The surface that the binder covers on this bacterial DUF2695 domain-containing protein is made of helices and their adjoining loops, with hydrophobic side chains lying among many acidic ones. The binder is a helical miniprotein of 91 residues that meets this surface with its second and third helices.

The target sequence is: MVPATRNSQSDTSHDRRPPIPLSSLGDIFDHLDRTSMTGYECDHTFALTSTFLQKNNLPVEATLEWLGENGAGCDCEVIFNVCPEWEDAVGYTPPDEDDA

The starting binder is: SADAEFIAMARAFNEAQRGRLRGMIAERLAAYPNGVTRTDKYRLLREVARIVAGEVAGYLSERERELFWAELAQFLMRLLFEILEERRARQ

Structure prediction before any mutation:
């Protein structure tokens, strides 16, 4: 049991660190946002997220479990549910000038 | 299964509300006359989703709320894409 610390009063999954670098998490958000705006249909799986993790030699199973604990059951929910809650942690990125 | 049956019902519900949901998105897009950013897109869609899910949350189990939210999120993202494509085509 690594930390029995009580840094937070609540042990919500919201406060646990992802098992990947925060920069990589930010890259996943960027990838999913760009893909979602091309009309891609989510099939209620992590197909895009898992492919990204594999290509970048990041832990797939652990990361998907973490995403599930943070409110995502599929690629769409990664950008819809998790991204807004973790924008500060991954480093606030000013809005790009998207034409969409 | 029970999840699959609920998902089918949620999809039918969203389709029945397509016009309302499109109107809610279009109304909010008016606040971005110079274009909408990535952050603003998901903020606006989450606002719509929160309102709609909030209207039905009291009738749903915890599992049903999770499934409903996922279905609604996907539906709203598709509607936004359609609206933006339609506006681009009218230029």
């Amino acid at each position: 049991m690594v930390p029995a610390t009580r840094n937070s009063q609540s042990d919500t999954s919201h406060d646990r660190r992802p098992p990947i670098p925060l920069s990589s998490l930010g890259d996943i958000f960027d990838h999913l946002d760009r893909t979602s705006m091309t009309g891609y249909e989510c099939d209620h799986t992590f197909a895009l997220t898992s492919t990204f993790l594999q290509k970048n030699n990041l832990p797939v199973e652990a990361t998907l479990e973490w995403l599930g604990e943070n409110g995502a059951g599929c690629d769409c929910e990664v950008i819809f549910n998790v991204c807004p809650e973790w924008e500060d942690a991954v480093g606030y990125t000013p809005p790009d000038e998207d034409d969409a | 299964s029970a999840d699959a049956e609920f998902i089918a019902m949620a999809r039918a519900f969203n389709e029945a509300q397509r016009g309302r949901l499109r109107g809610m998105i279009a109304e909010r897009l008016a606040a971005y006359p110079n274009g909408v950013t990535r952050t603003d897109k998901y903020r606006l869609l989450r606002e719509v989703a929160r309102i709609v899910a909030g209207e039905v949350a009291g009738y749903l189990s915890e599992r049903e709320r999770e499934l409903f939210w996922a279905e609604l999120a996907q539906f709203l993202m598709r509607l936004l894409f359609e609206i933006l494509e339609e506006r681009r085509a009218r230029q």

Every structure and every verdict on binding here comes from computation, not measurement. Replacements are always in the binder, and each variant is compared with the parent, meaning the best design up to that point.

With p.Val36Asp, the design is about as likely to bind as before, by the model. This loop position makes no lasting contact with the target as either valine or aspartate, which may be why the added charge matters little. The starting design remains the parent.

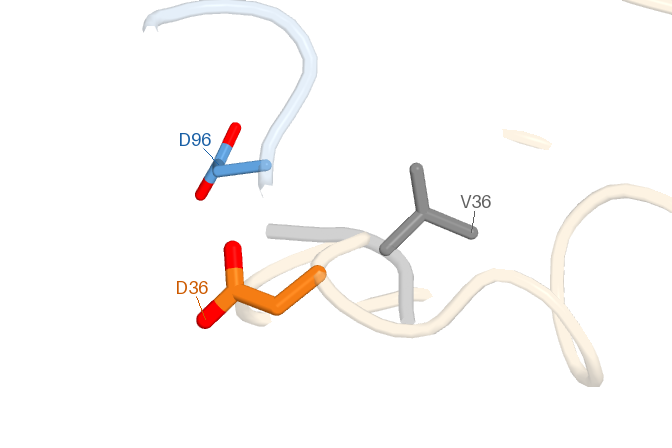
Here p.Val36Asp is shown with target Asp96, the old binder overlaid on the new pose, with the old side chain gray, the new orange and target residues blue. The close-ups each come from a single predicted structure, whose polar contacts are dashed; the discussion ignores those that don't recur across predictions.

The replacement p.Ala73Phe makes predicted binding far less likely. Binder Ala73, on the third helix, rests against target Phe80, and the variant cannot be placed reliably on the target. A phenyl ring probably does not fit where a methyl group did.

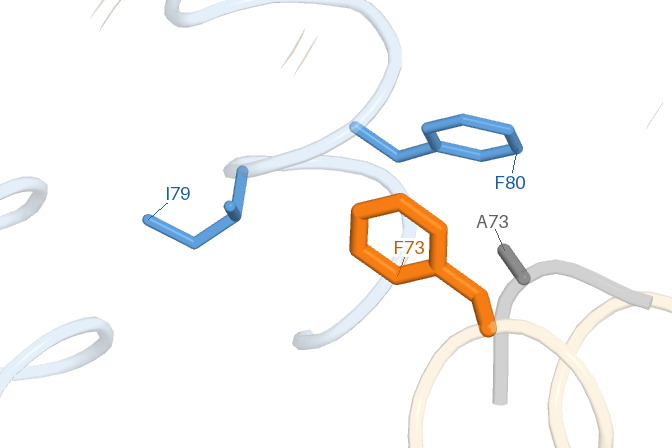
The site of p.Ala73Phe, with target Ile79 and Phe80.

The model finds p.Tyr42Arg much less likely to bind. On the second helix, binder Tyr42 hydrogen-bonds to target Asp33 and lies against both that residue and Ile79. Arginine could in principle pair with the aspartate, yet no dependable pose emerges, suggesting that charge cannot stand in for the ring and its hydroxyl.

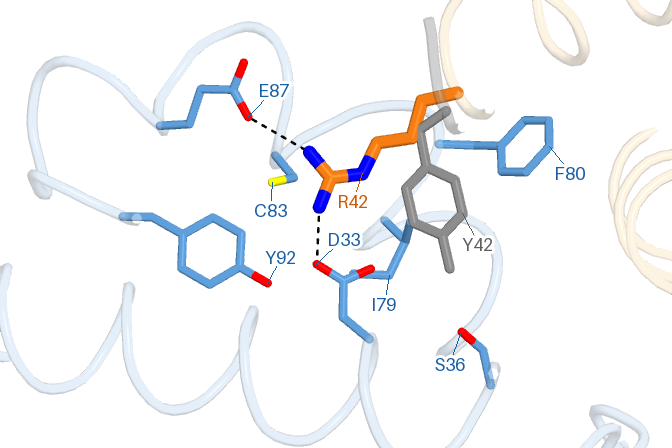
A view of p.Tyr42Arg among target residues including Asp33, Ile79 and Phe80.

Carrying p.Arg65Tyr, the design is more likely to bind, by the model. Binder Arg65 on the third helix has no steady partner, whereas tyrosine lies against target Met1 and Pro3, plausibly because a ring suits their nonpolar surfaces. Binder Glu66 also reaches target Met1, and binder Thr39 gains a hydrogen bond to target Glu87. This variant becomes the parent.

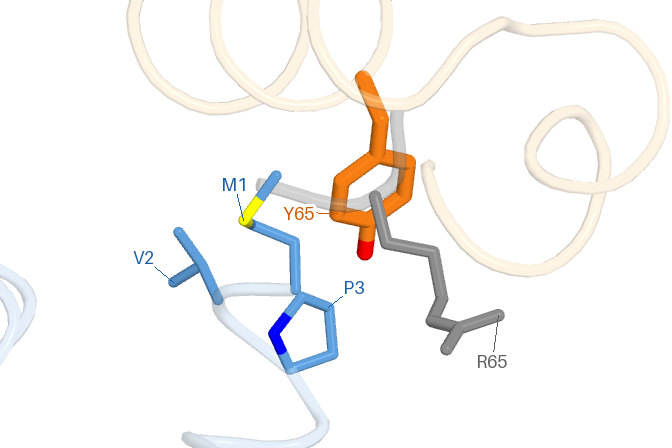
Target Met1, Val2 and Pro3 are drawn with p.Arg65Tyr.

Predicted binding is essentially unchanged by p.Phe81Arg. Binder Phe81, late in the third helix, touches target Met37; arginine keeps that contact and adds Gly39, while binder Glu66 loses target Met1. An aromatic ring seems dispensable here, but the replacement is not kept.

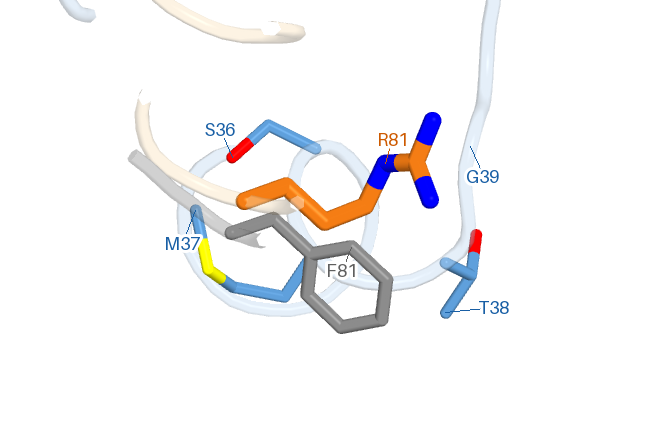
The replacement p.Phe81Arg beside target Ser36 through Gly39.

The pair p.Glu62Ala + p.Arg88Tyr leaves the modelled chance of binding about level. Both sit on the third helix. Binder Glu62 only grazes target Met1 and alanine has no steady contact, while position 88 finds no partner either way. Binder Phe81 and Leu84 gain packing around target Met37 and binder Glu66 loses target Met1, but the parent stands.

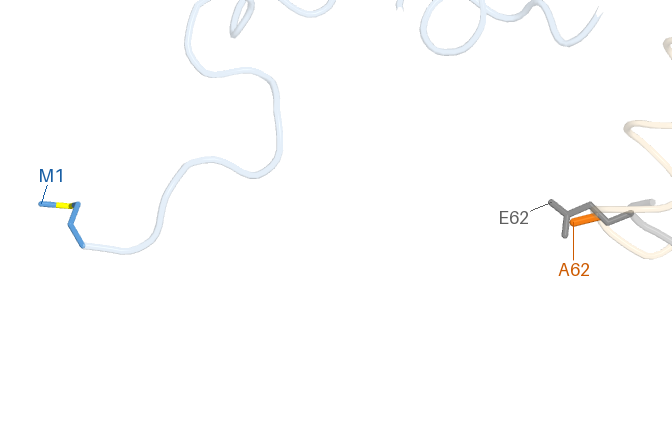
A close-up of p.Glu62Ala with target Met1.

By the model, p.Arg38Pro is far less likely to bind. In the parent, binder Arg38 at the start of the second helix lies against target Phe29, Asp33, Cys83 and Tyr92, forms a salt bridge with Glu87 and hydrogen-bonds to the Tyr92 backbone. Proline touches only target Pro94, and the binder shifts. It lacks the reach and charge that probably anchor this end.

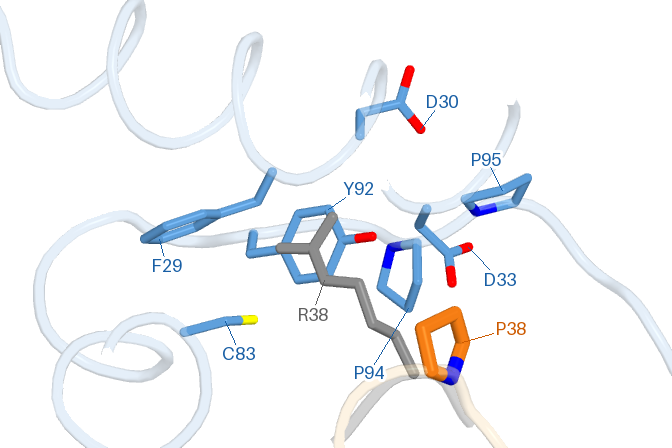
The site of p.Arg38Pro, with target residues including Phe29, Asp33, Tyr92 and Pro94.

Introducing p.Leu45Trp sharply lowers the predicted likelihood of binding. Binder Leu45 presses on target Phe80 from the second helix, and with tryptophan the model settles on no trustworthy arrangement. The space around that target ring is probably too tight for an indole.

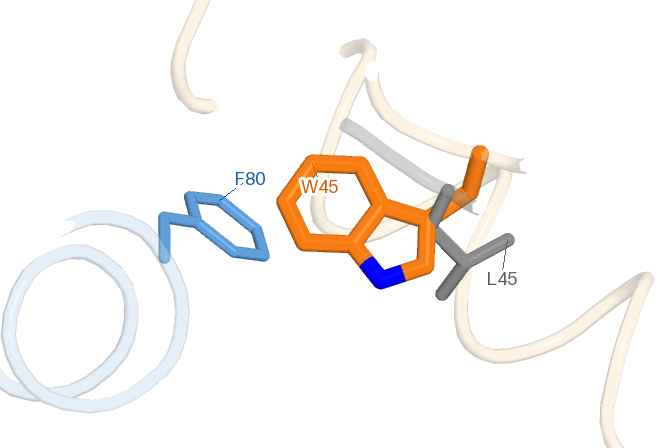
Target Phe80 is shown with p.Leu45Trp.

The variant p.Ala70Arg comes out of the model more likely to bind. From the third helix, binder Ala70 scarcely reaches target His44 and Glu77. Arginine lies along both, touches target Cys74 and forms a salt bridge with Glu77, so its length and charge appear well matched to the site. Binder Gln74 also gains a hydrogen bond to target His44. This is the new parent.

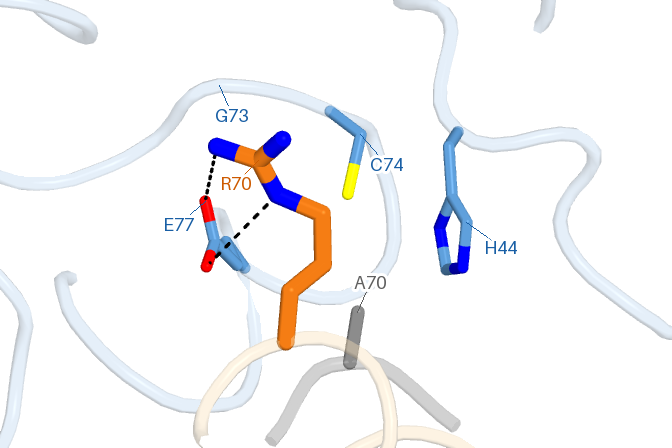
A view of p.Ala70Arg with target His44, Gly73, Cys74 and Glu77.

Together, p.Arg46Asn + p.Ala73Trp make modelled binding far less likely. Binder Arg46, on the second helix, contacts target Phe80 and Pro84 and pairs with Glu85, while binder Ala73 abuts target Phe80. The variant has no reliable pose. Crowding at position 73 would fit the earlier phenylalanine result, but the two replacements cannot be separated here.

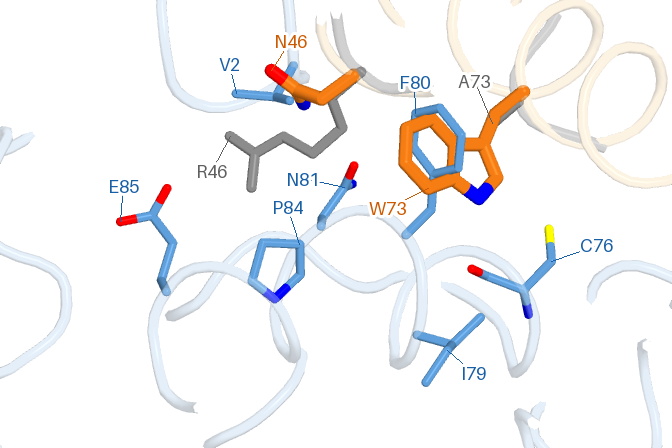
The variant p.Arg46Asn + p.Ala73Trp laid onto the parent's pose, with target residues including Phe80, Pro84 and Glu85.

With p.Arg70Asn, the design is much less likely to bind in the prediction. Asparagine hydrogen-bonds to target His44 and Glu77 but gives up arginine's packing and salt bridge, and binder Arg38, Trp69 and Gln74 each lose a contact elsewhere. Hydrogen bonds alone seem a poor substitute for a long cationic side chain, and Arg70 stays.

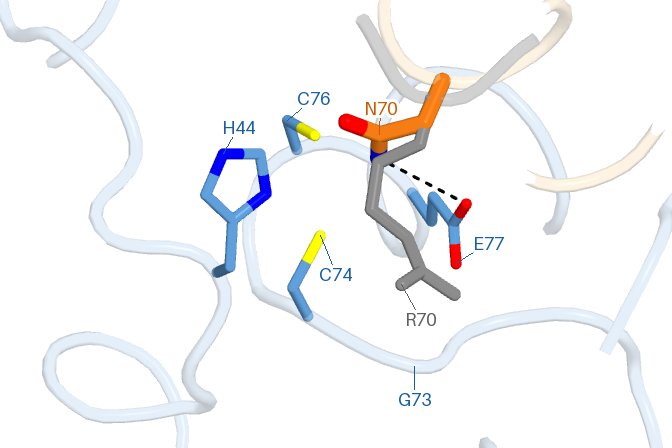
The replacement p.Arg70Asn near target residues including His44, Cys74 and Glu77.

The model rates p.Gln74Ser + p.Met77Ile more likely to bind. On the third helix, binder Gln74 hydrogen-bonds to target His44 and the Cys42 backbone, whereas serine merely brushes that area. Isoleucine keeps methionine's contacts with target Cys76 and Phe80 but drops Ile79. Elsewhere, binder Arg43 gains a hydrogen bond to the backbone of target Pro84, and binder Arg78 meets target Glu41. The helices may seat better, though neither replacement can be credited alone. Both pass into the parent.

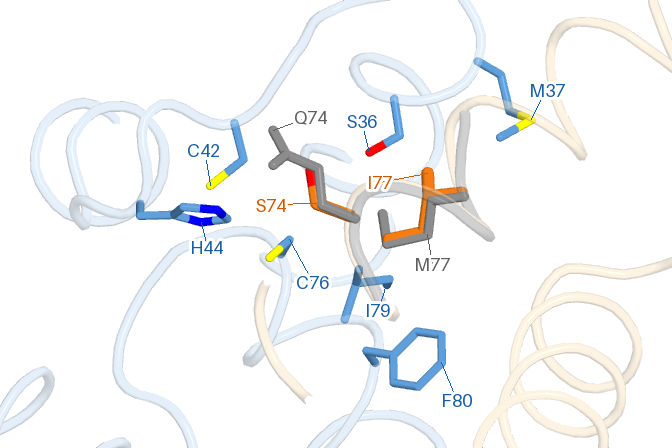
The pair p.Gln74Ser + p.Met77Ile, with target residues including Cys42, His44, Cys76 and Phe80.

After p.Trp69Gln, predicted binding is about as likely as before. Binder Trp69, on the third helix, touches target Phe80 and hydrogen-bonds to Asn81, and glutamine holds neither contact. Binder Arg46 gains hydrogen bonds to target Asn81 and the Phe80 backbone, which may compensate. The parent keeps its tryptophan.

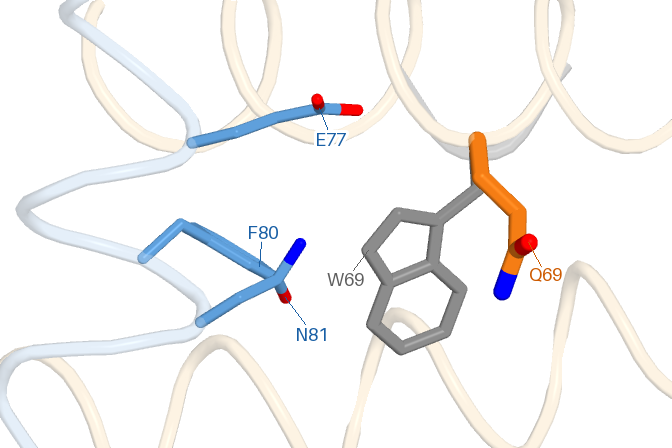
Target Glu77, Phe80 and Asn81 are drawn with p.Trp69Gln.

The replacement p.Phe81Val makes little difference to the computed likelihood of binding. In this parent, binder Phe81 spans target Met37, Thr38 and Gly39. Valine retains only Met37, which binder Lys41 now touches too. As with arginine, the position appears tolerant, and the parent is unchanged.

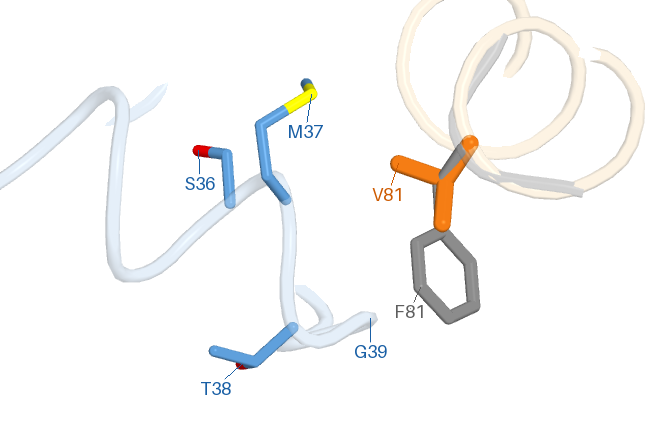
A close-up of p.Phe81Val with target Ser36 through Gly39.

Changing to the isomer, p.Ile77Leu, leaves the design far less likely to bind, by the model. Leucine keeps isoleucine's contacts with target Cys76 and Phe80 and adds Ile79, the same partners methionine had, so the contacts do not explain the drop. The position of the side chain's branch may matter. Binder Ile77 stays.

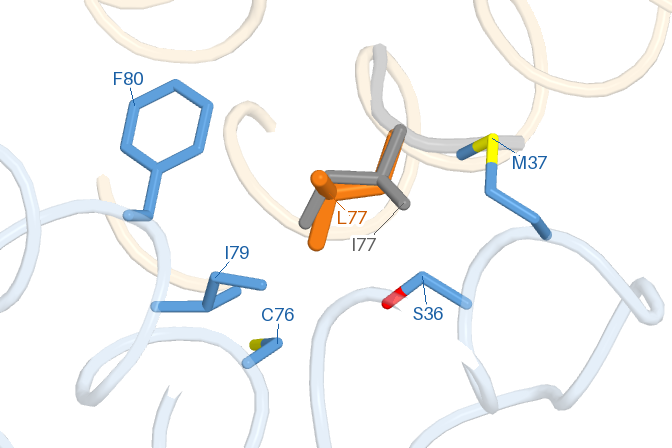
The site of p.Ile77Leu, with target residues including Cys76, Ile79 and Phe80.

For p.Ser74Asp, the modelled prospect of binding hardly moves. Where serine only skims the target, aspartate hydrogen-bonds to the backbone of target Cys42 and rests on His44, but it also brings negative charge close to target Glu41. Gain and repulsion may cancel, and serine is retained.

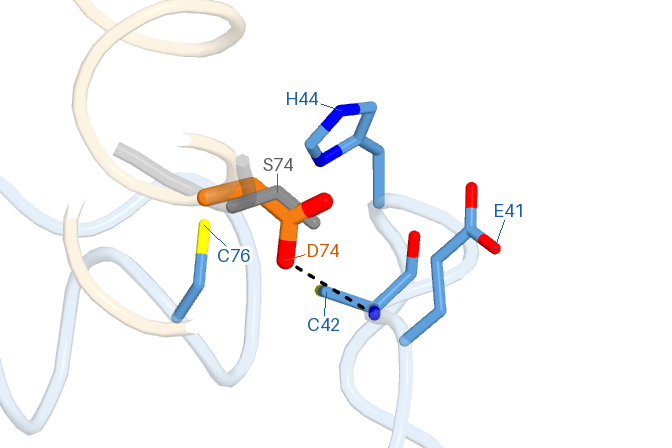
A view of p.Ser74Asp with target Glu41, Cys42, His44 and Cys76.

A design with p.Arg38Met is less likely to bind, according to the model. Methionine preserves packing against target Phe29 and Asp33 but loses the Glu87 salt bridge and the contacts with Cys83 and Tyr92. The setback is milder than with proline, suggesting that a long side chain does part of the job and arginine's charged tip does the rest.

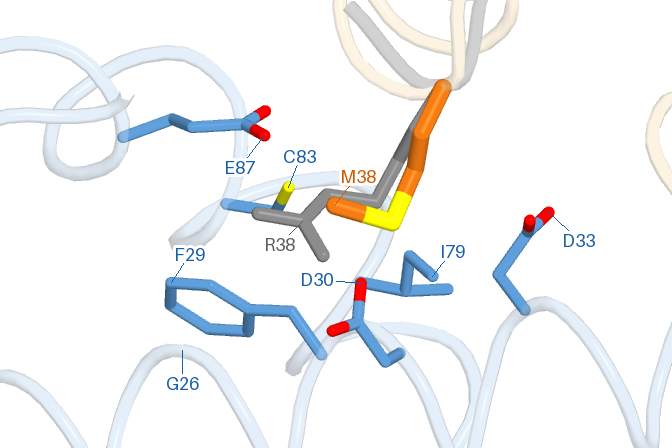
The replacement p.Arg38Met among target residues including Phe29, Asp33, Cys83 and Glu87.

The best design overall carries p.Arg65Tyr + p.Ala70Arg + p.Gln74Ser + p.Met77Ile. By the model it is far more likely to bind than the starting design, and its interface is predicted with confidence.

Its sequence is: SADAEFIAMARAFNEAQRGRLRGMIAERLAAYPNGVTRTDKYRLLREVARIVAGEVAGYLSEREYELFWRELASFLIRLLFEILEERRARQ

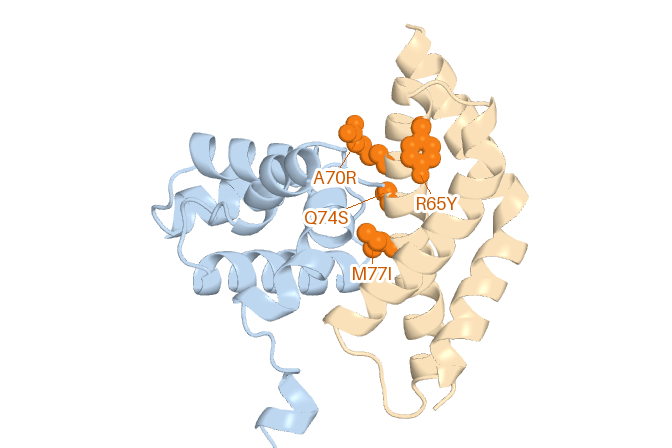
The whole final complex, with the target pale blue, the binder pale orange and side chains that differ from the start as orange spheres.

The predictions favor a binder that fits closely around target Phe80, using Leu45, Ala49, Ala73 and Ile77, with binder Tyr42 bridging target Asp33 and Ile79 alongside. Around this nonpolar core they favor long, positive side chains that both pack and pair with acids: binder Arg38 with target Glu87, and binder Arg70 with target Glu77. Binder Arg46 meets target Glu85 in the same way, though it is never tested alone. Tyrosine is preferred to arginine at binder position 65, although its contacts with the target's N-terminus do not persist in the final interface.

Binder positions 36, 62, 69, 81 and 88 tolerate the replacements tried, and position 74 accepts serine or aspartate. The changes to avoid, by the model, are large rings at positions 45 and 73, leucine at 77, arginine at 42, and shorter or uncharged substitutes for the arginines at 38 and 70.